Interviewer: The target is a DUF4258 domain-containing protein from Gammaproteobacteria, possibly a single domain of it: MSATEPAGFSERFQKRVWITSHAALRMLQRSVSQVELLNLIETGELRHKDASHCWIYRSLAGREDNLVCTAVHLDSALIVKTVMINWQLQEVPT

The starting binder is this nanobody: QVQLVESGGGLVQAGGSLRLSCAASGSISSVVGMGWYRQAPGKQRELVAAILSNGRTYYADSVKGRFTLSRDNAKNTVYLQMNSLKPEDTAVYYCNVLANRTYWGQGTQVTVSS

The predicted pose of the binder on its target:
């Protein structure tokens, strides 16, 4: 499992946010800052994959793309597994 | 306030070496990673090499084995050692720090003549 780093706190979910090394690399590749990631988490549309896994997505002001992250809910933490742009959500159950 | 100061670019013959450095002045909170991008004329900016806050590194396939990224944590400085340079490495190289915000250097020109 990749090491994780702190990335702030989510008031929406009342959880400390952590990112994996994979997510951090994706943020670098896609120029997604920590503030943008937190804004996505706080305001994005939530889609569950299963009981603990979810997608959160939104088009943020100041960007020309659609941001998506995948995350895992733990008791006191939200672990961001990856970050994507312009990802189609046709695979996401409604 | 944060400034990124780049140095080390220039003109070099193919097969030669250059070492780029990028020093961050001021405090940067919540650093995700630091690295180098490059942009050749008429092309999009591409990530060349990066070092994450946990020390893990990334290299684009086109530079693996030739370029080495290192970081001096005490000086908030990253270095890019570029060996076996090719004309296709000619570009403006930009230092980048991804943190609470995104910080960019002004760029340094690397020109590799055949």
């Amino acid at each position: 499992m990749s090491a994780t780093e702190p990335a702030g706190f989510s008031e929406r979910f009342q959880k400390r946010v952590w990112i994996t090394s994979h997510a951090a690399l994706r943020m670098l590749q896609r120029s997604v800052s920590q503030v943008e990631l937190l804004n996505l988490i706080e305001t994005g549309e939530l889609r569950h994959k299963d009981a603990s896994h979810c997608w959160i997505y939104r088009s943020l002001a100041g960007r020309e793309d659609n941001l998506v992250c995948t995350a895992v809910h733990l008791d006191s933490a939200l672990i961001v597994k990856t970050v994507m742009i312009n990802w189609q959500l046709q695979e996401v159950p409604t | 306030q944060v400034q990124l100061v780049e140095s080390g670019g220039g003109l070099v013959q193919a097969g030669g070496s250059l070492r780029l450095s990028c020093a961050a002045s001021g405090s940067i909170s919540s650093v995700v990673g630091m690295g180098w991008y490059r942009q050749a004329p008429g092309k999009q900016r591409e990530l060349v090499a990066a070092i994450l806050s946990n020390g893990r590194t990334y290299y684009a396939d086109s530079v693996k084995g030739r370029f080495t990224l290192s970081r001096d944590n005490a000086k908030n400085t990253v270095y890019l050692q570029m060996n076996s340079l090719k004309p296709e490495d000619t570009a403006v190289y930009y230092c980048n720090v991804l943190a609470n915000r995104t910080y960019w250097g002004q760029g340094t020109q690397v020109t590799v003549s055949s």

Where does it sit?

Designer: With each chain numbered sequentially, it covers a target helix bearing Ser21, Ala24, Leu25, Met27 and Leu28, while CDR3 makes backbone hydrogen bonds to target Gln34 and Val35. All structures and effects here are computed predictions, untested by experiment.

Interviewer: What does Leu52Asp in CDR2 do?

Designer: It is predicted to destabilize the complex greatly. Leucine rests against target Ser21 and Ala24, whereas the aspartate design cannot be placed reliably. Burying a charge against this helix is probably costly.

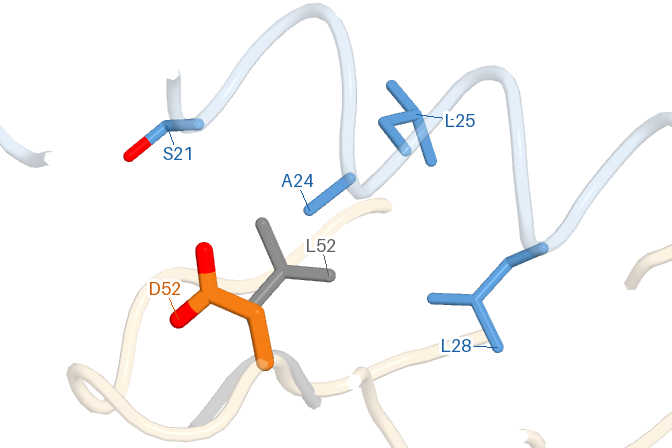
Leu52Asp near target Ser21, Ala24, Leu25 and Leu28, with the old side chain gray, the new orange and target residues blue. Throughout, dashed lines are the polar contacts of just the one model drawn; the text follows the consensus of the predictions, so the two can differ.

Interviewer: And Val32His and Gly33Tyr in CDR1, with Leu98Ile in CDR3?

Designer: Predicted binding is far weaker. Binder Val32 originally meets target Ile19 and Ala24, Gly33 grazes target Leu28, and Leu98 covers target Met27, Leu28, Val32 and Ser33. No dependable arrangement emerges afterward, and no single substitution can be blamed.

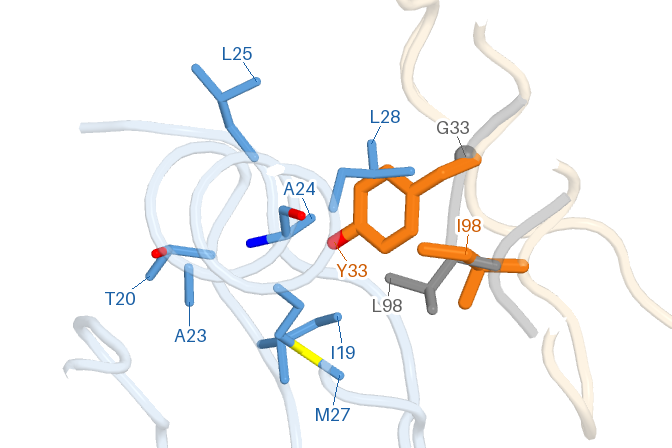
Leu98Ile and Gly33Tyr overlaid on the earlier pose, near target Ala24, Met27 and Leu28.

Interviewer: What about Gly33Val alone?

Designer: It is expected to reduce affinity sharply, and the binder's placement becomes uncertain. Glycine has no side chain, so there may be no room for one beside target Leu28.

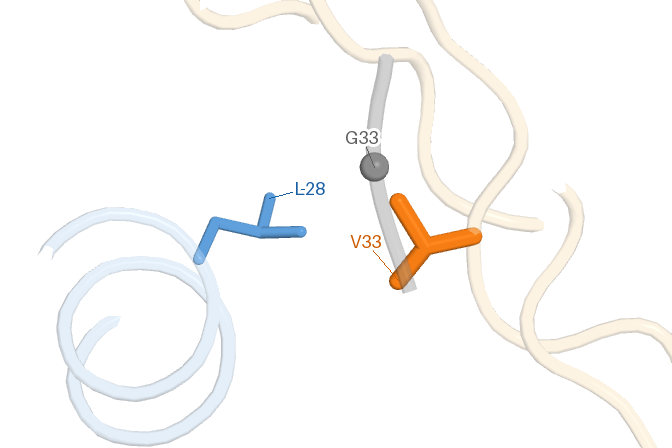
Gly33Val beside target Leu28.

Interviewer: And Gly33Arg, with Asn54Tyr and Tyr58Phe in CDR2?

Designer: This design is predicted to weaken binding severely. Binder Asn54 starts with a hydrogen bond to target Ser21, and Tyr58 lies against target Leu25, but the new contacts are unresolved. Crowding at binder position 33 could again contribute.

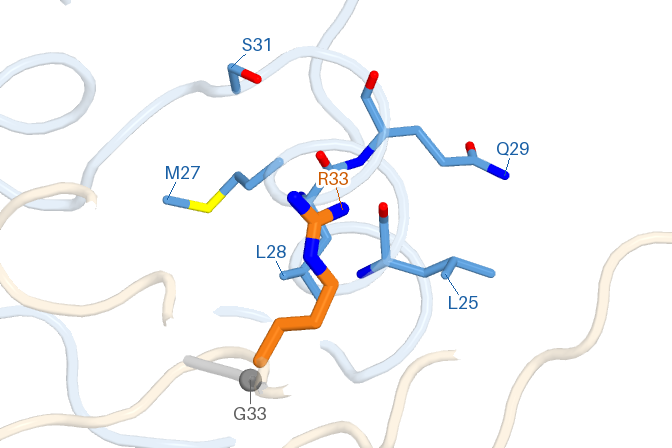
Gly33Arg overlaid on the earlier pose, near target Leu25, Met27 and Leu28.

Interviewer: How does Tyr58Lys fare?

Designer: Predicted binding is weaker, with no trustworthy pose. A flexible, charged lysine probably covers target Leu25 less well than an aromatic ring. The starting nanobody remains the best design so far.

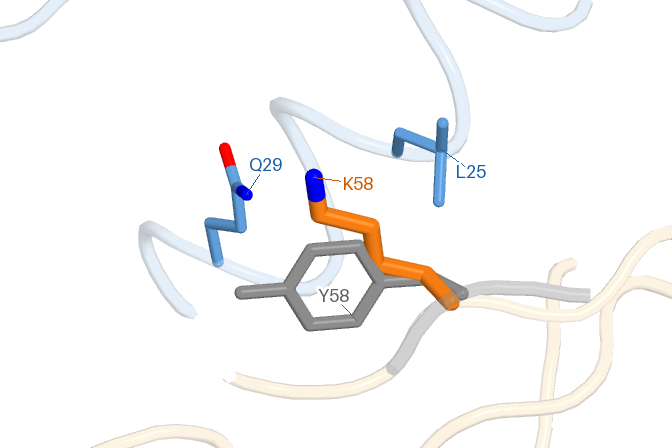
Tyr58Lys near target Leu25 and Gln29.

Interviewer: What about Val32Ile, with Arg56Glu in CDR2?

Designer: The pair is predicted to stabilize the complex, and both carry forward. Isoleucine, one carbon larger, keeps target Ile19 and Ala24 and also reaches Met27 and Gln34. Glutamate hydrogen-bonds to target Ser21, which arginine only brushes. Either could account for the gain.

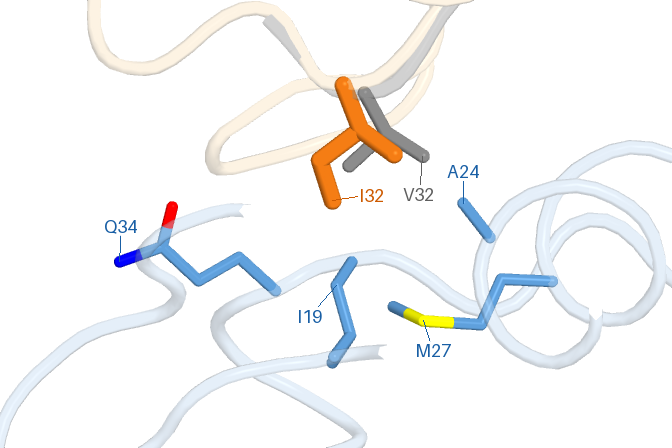
Val32Ile among target Ile19, Ala24, Met27 and Gln34.

Interviewer: And Ala99Pro in CDR3?

Designer: It is expected to reduce affinity relative to the best design so far. Alanine's backbone hydrogen bond with target Gln34 gives way to simple packing, plausibly because proline lacks an amide hydrogen and constrains the loop. Contacts of binder Ile32 and Leu98 also shift. Alanine stays.

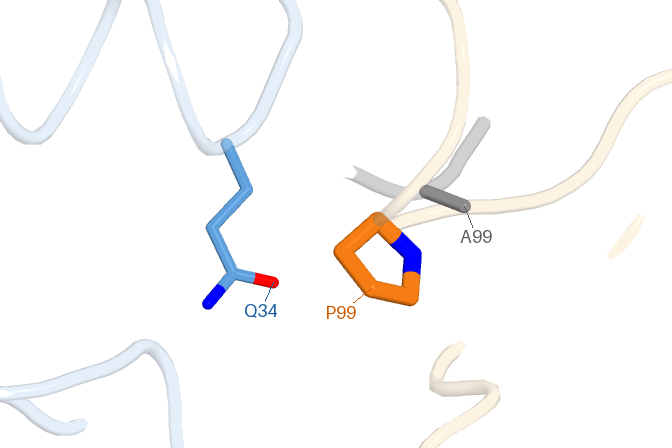
Ala99Pro beside target Gln34.

Interviewer: What happens with Ala50Trp, Leu52Thr and Glu56Gln, all in CDR2?

Designer: They are predicted to destabilize the complex greatly, and the new geometry is uncertain. Binder Ala50 only skims target Leu28, so tryptophan may crowd it. Threonine offers target Ala24 less nonpolar surface, and glutamine might alter the bond to target Ser21. These possibilities cannot be separated.

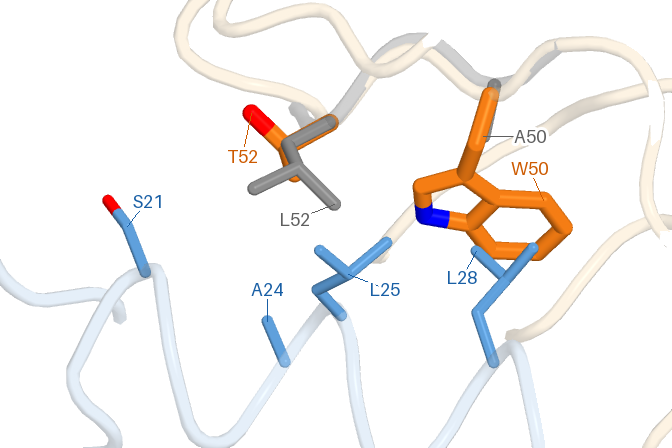
Leu52Thr and Ala50Trp overlaid on the earlier pose, near target Ser21, Ala24, Leu25 and Leu28.

Interviewer: And Ser30Tyr in CDR1?

Designer: Predicted binding is stronger, making this the best design so far. Serine by now hardly reaches target Gln34, while tyrosine lies against target Ala7, Gly8 and Gln34. Its broad ring appears to span surface that serine leaves uncovered.

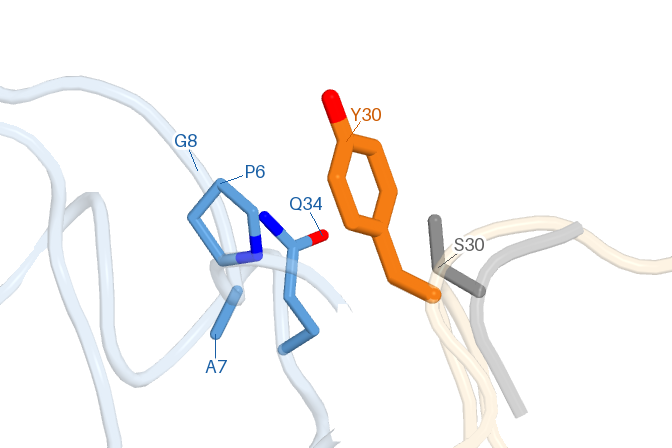
Ser30Tyr near target Pro6, Ala7, Gly8 and Gln34.

Interviewer: What about Tyr30Gly with Asn54Phe?

Designer: Together they are expected to reduce affinity substantially. Glycine gives up the ring's packing. Phenylalanine meets target Ala3, Glu5 and Ser21, but forfeits asparagine's hydrogen bonds to target Ser21 and the Ser2 backbone. Either loss may matter.

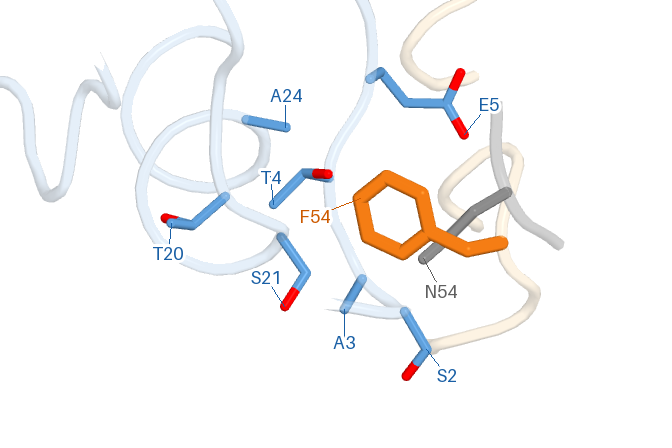
Asn54Phe near target Ser2, Ala3, Glu5 and Ser21.

Interviewer: And Thr102Gln in CDR3?

Designer: It is predicted to weaken binding. Threonine sits at the fringe of target Ser31 and Ser33. The longer glutamine settles against that Ser31, while binder Leu98 loses contact with it, perhaps an unfavorable exchange.

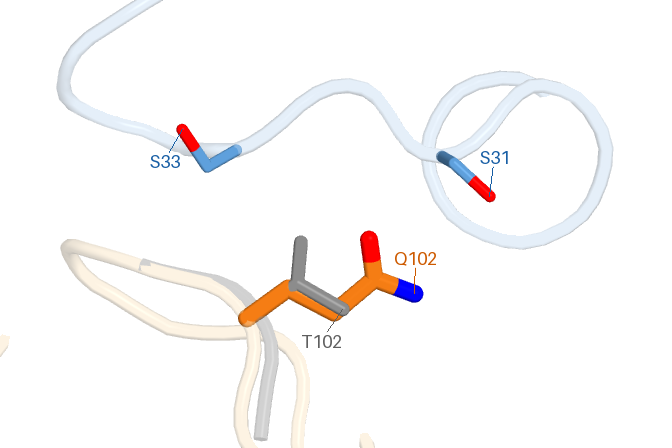
Thr102Gln near target Ser31 and Ser33.

Interviewer: How about Leu52Val with Thr102Ser?

Designer: Predicted binding is about the same, and neither is kept. Valine loses target Ser21 but retains Ala24, suggesting that a smaller nonpolar side chain suffices. Serine, like threonine, scarcely engages the target.

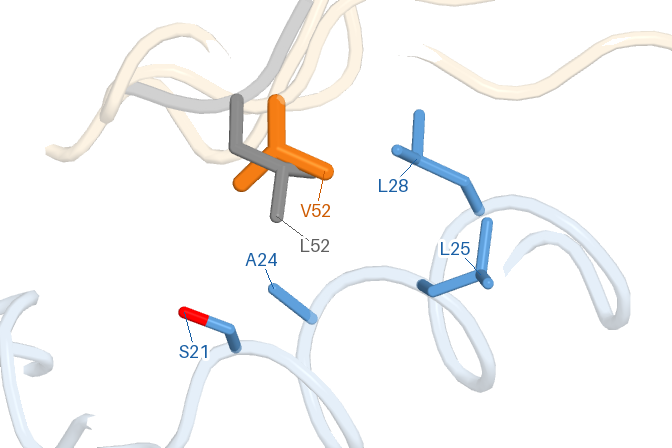
Leu52Val near target Ser21, Ala24, Leu25 and Leu28.

Interviewer: What do Asn54Ser, Leu98Asn and Thr102Gln do together?

Designer: They are expected to enhance affinity, and all three enter the best design so far. Binder Ser54 loses asparagine's hydrogen bonds. Asn98 packs less widely than leucine, but keeps target Leu28 and hydrogen-bonds to the backbone of target Val32. Gln102 again meets target Ser31, while binder Ile32 gains target Leu28 and Leu52 gains target Leu25. Since Thr102Gln alone is unfavorable, its effect may depend on binder position 98, or the other substitutions may outweigh it.

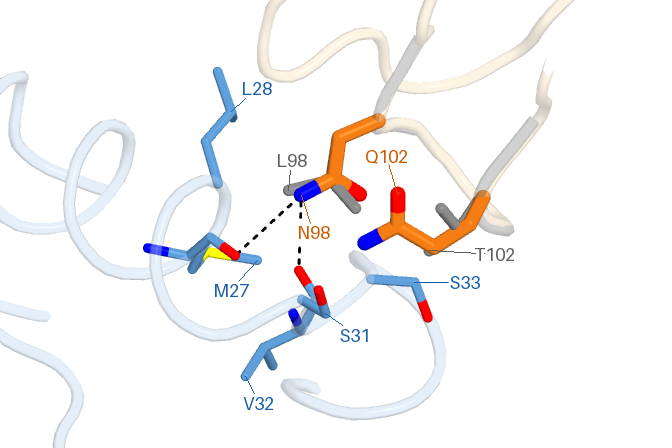
Leu98Asn and Thr102Gln near target Leu28, Ser31 and Val32.

Interviewer: And Ser54Asn, with Arg101Tyr in CDR3?

Designer: Expected affinity hardly moves. Asparagine restores the hydrogen bond to target Ser21, and tyrosine leans on target Val35, where arginine only grazes target Ser33. Binder Leu52 loses target Leu25, possibly offsetting those gains.

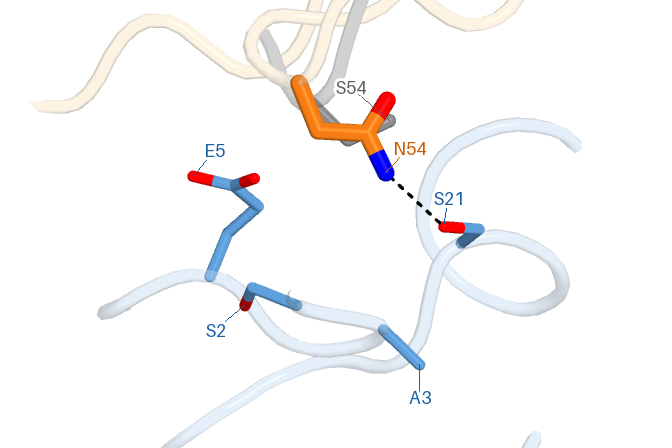
Ser54Asn near target Ser2, Ala3, Glu5 and Ser21.

Interviewer: What if Ser54Asn comes with Met34Glu in CDR1?

Designer: Predicted binding is again similar. Methionine has no lasting target contact, and glutamate only just reaches target Leu28. Asparagine bonds to target Ser21 and meets Ala3, but binder Leu52 again loses target Leu25. Neither pair carries forward.

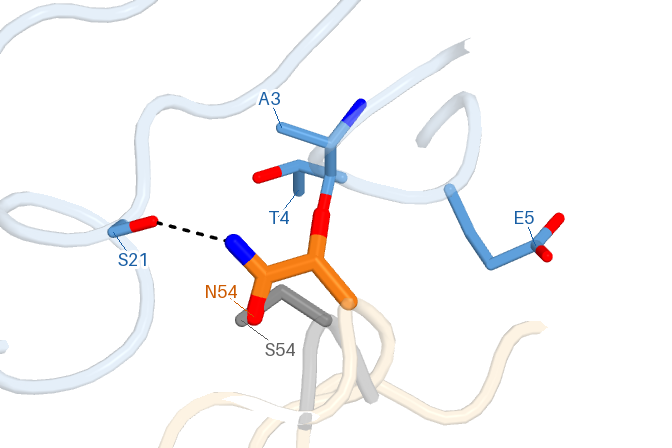
Ser54Asn near target Ala3, Thr4, Glu5 and Ser21.

Interviewer: And Arg101Tyr alone?

Designer: The predicted stability of the complex is essentially unchanged, so arginine stays. The ring again rests on target Val35, and the contacts do not explain why that adds nothing.

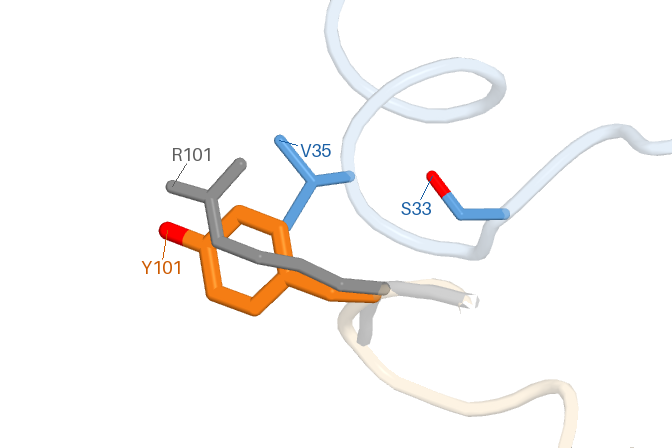
Arg101Tyr near target Ser33 and Val35.

Interviewer: Which design is best overall?

Designer: The one carrying Ser30Tyr, Val32Ile, Asn54Ser, Arg56Glu, Leu98Asn and Thr102Gln. Its predicted binding is far stronger than the starting nanobody's, with moderate confidence in the interface. Its sequence is: QVQLVESGGGLVQAGGSLRLSCAASGSISYVIGMGWYRQAPGKQRELVAAILSSGETYYADSVKGRFTLSRDNAKNTVYLQMNSLKPEDTAVYYCNVNANRQYWGQGTQVTVSS

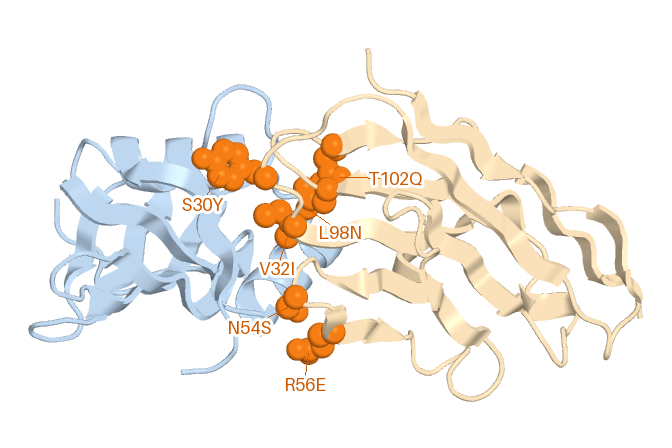
The final complex, with the target pale blue, the binder pale orange and side chains that differ from the start as orange spheres.

Interviewer: So what does this target want from a binder?

Designer: The predictions favor nonpolar cover for the target helix around Ala24, Leu25 and Leu28, supplied by binder Ile32, Leu52 and Tyr58, plus a ring at binder position 30 that reaches target Pro6 to Gly8. Hydrogen bonds surround that patch. Binder Glu56 bonds to target Ser21, Tyr37 and Asn98 to the backbones of target Leu28 and Val32, and Ala99 and Asn100 pair backbone to backbone with target Gln34 and Val35. Ile32, Glu56 and Asn98 are supported only as parts of combinations.

On the binder, the predictions favor keeping Gly33 and avoiding aspartate at 52, lysine at 58, proline at 99 and possibly bulk at 50. An extra contact, as with Tyr101, need not strengthen predicted binding.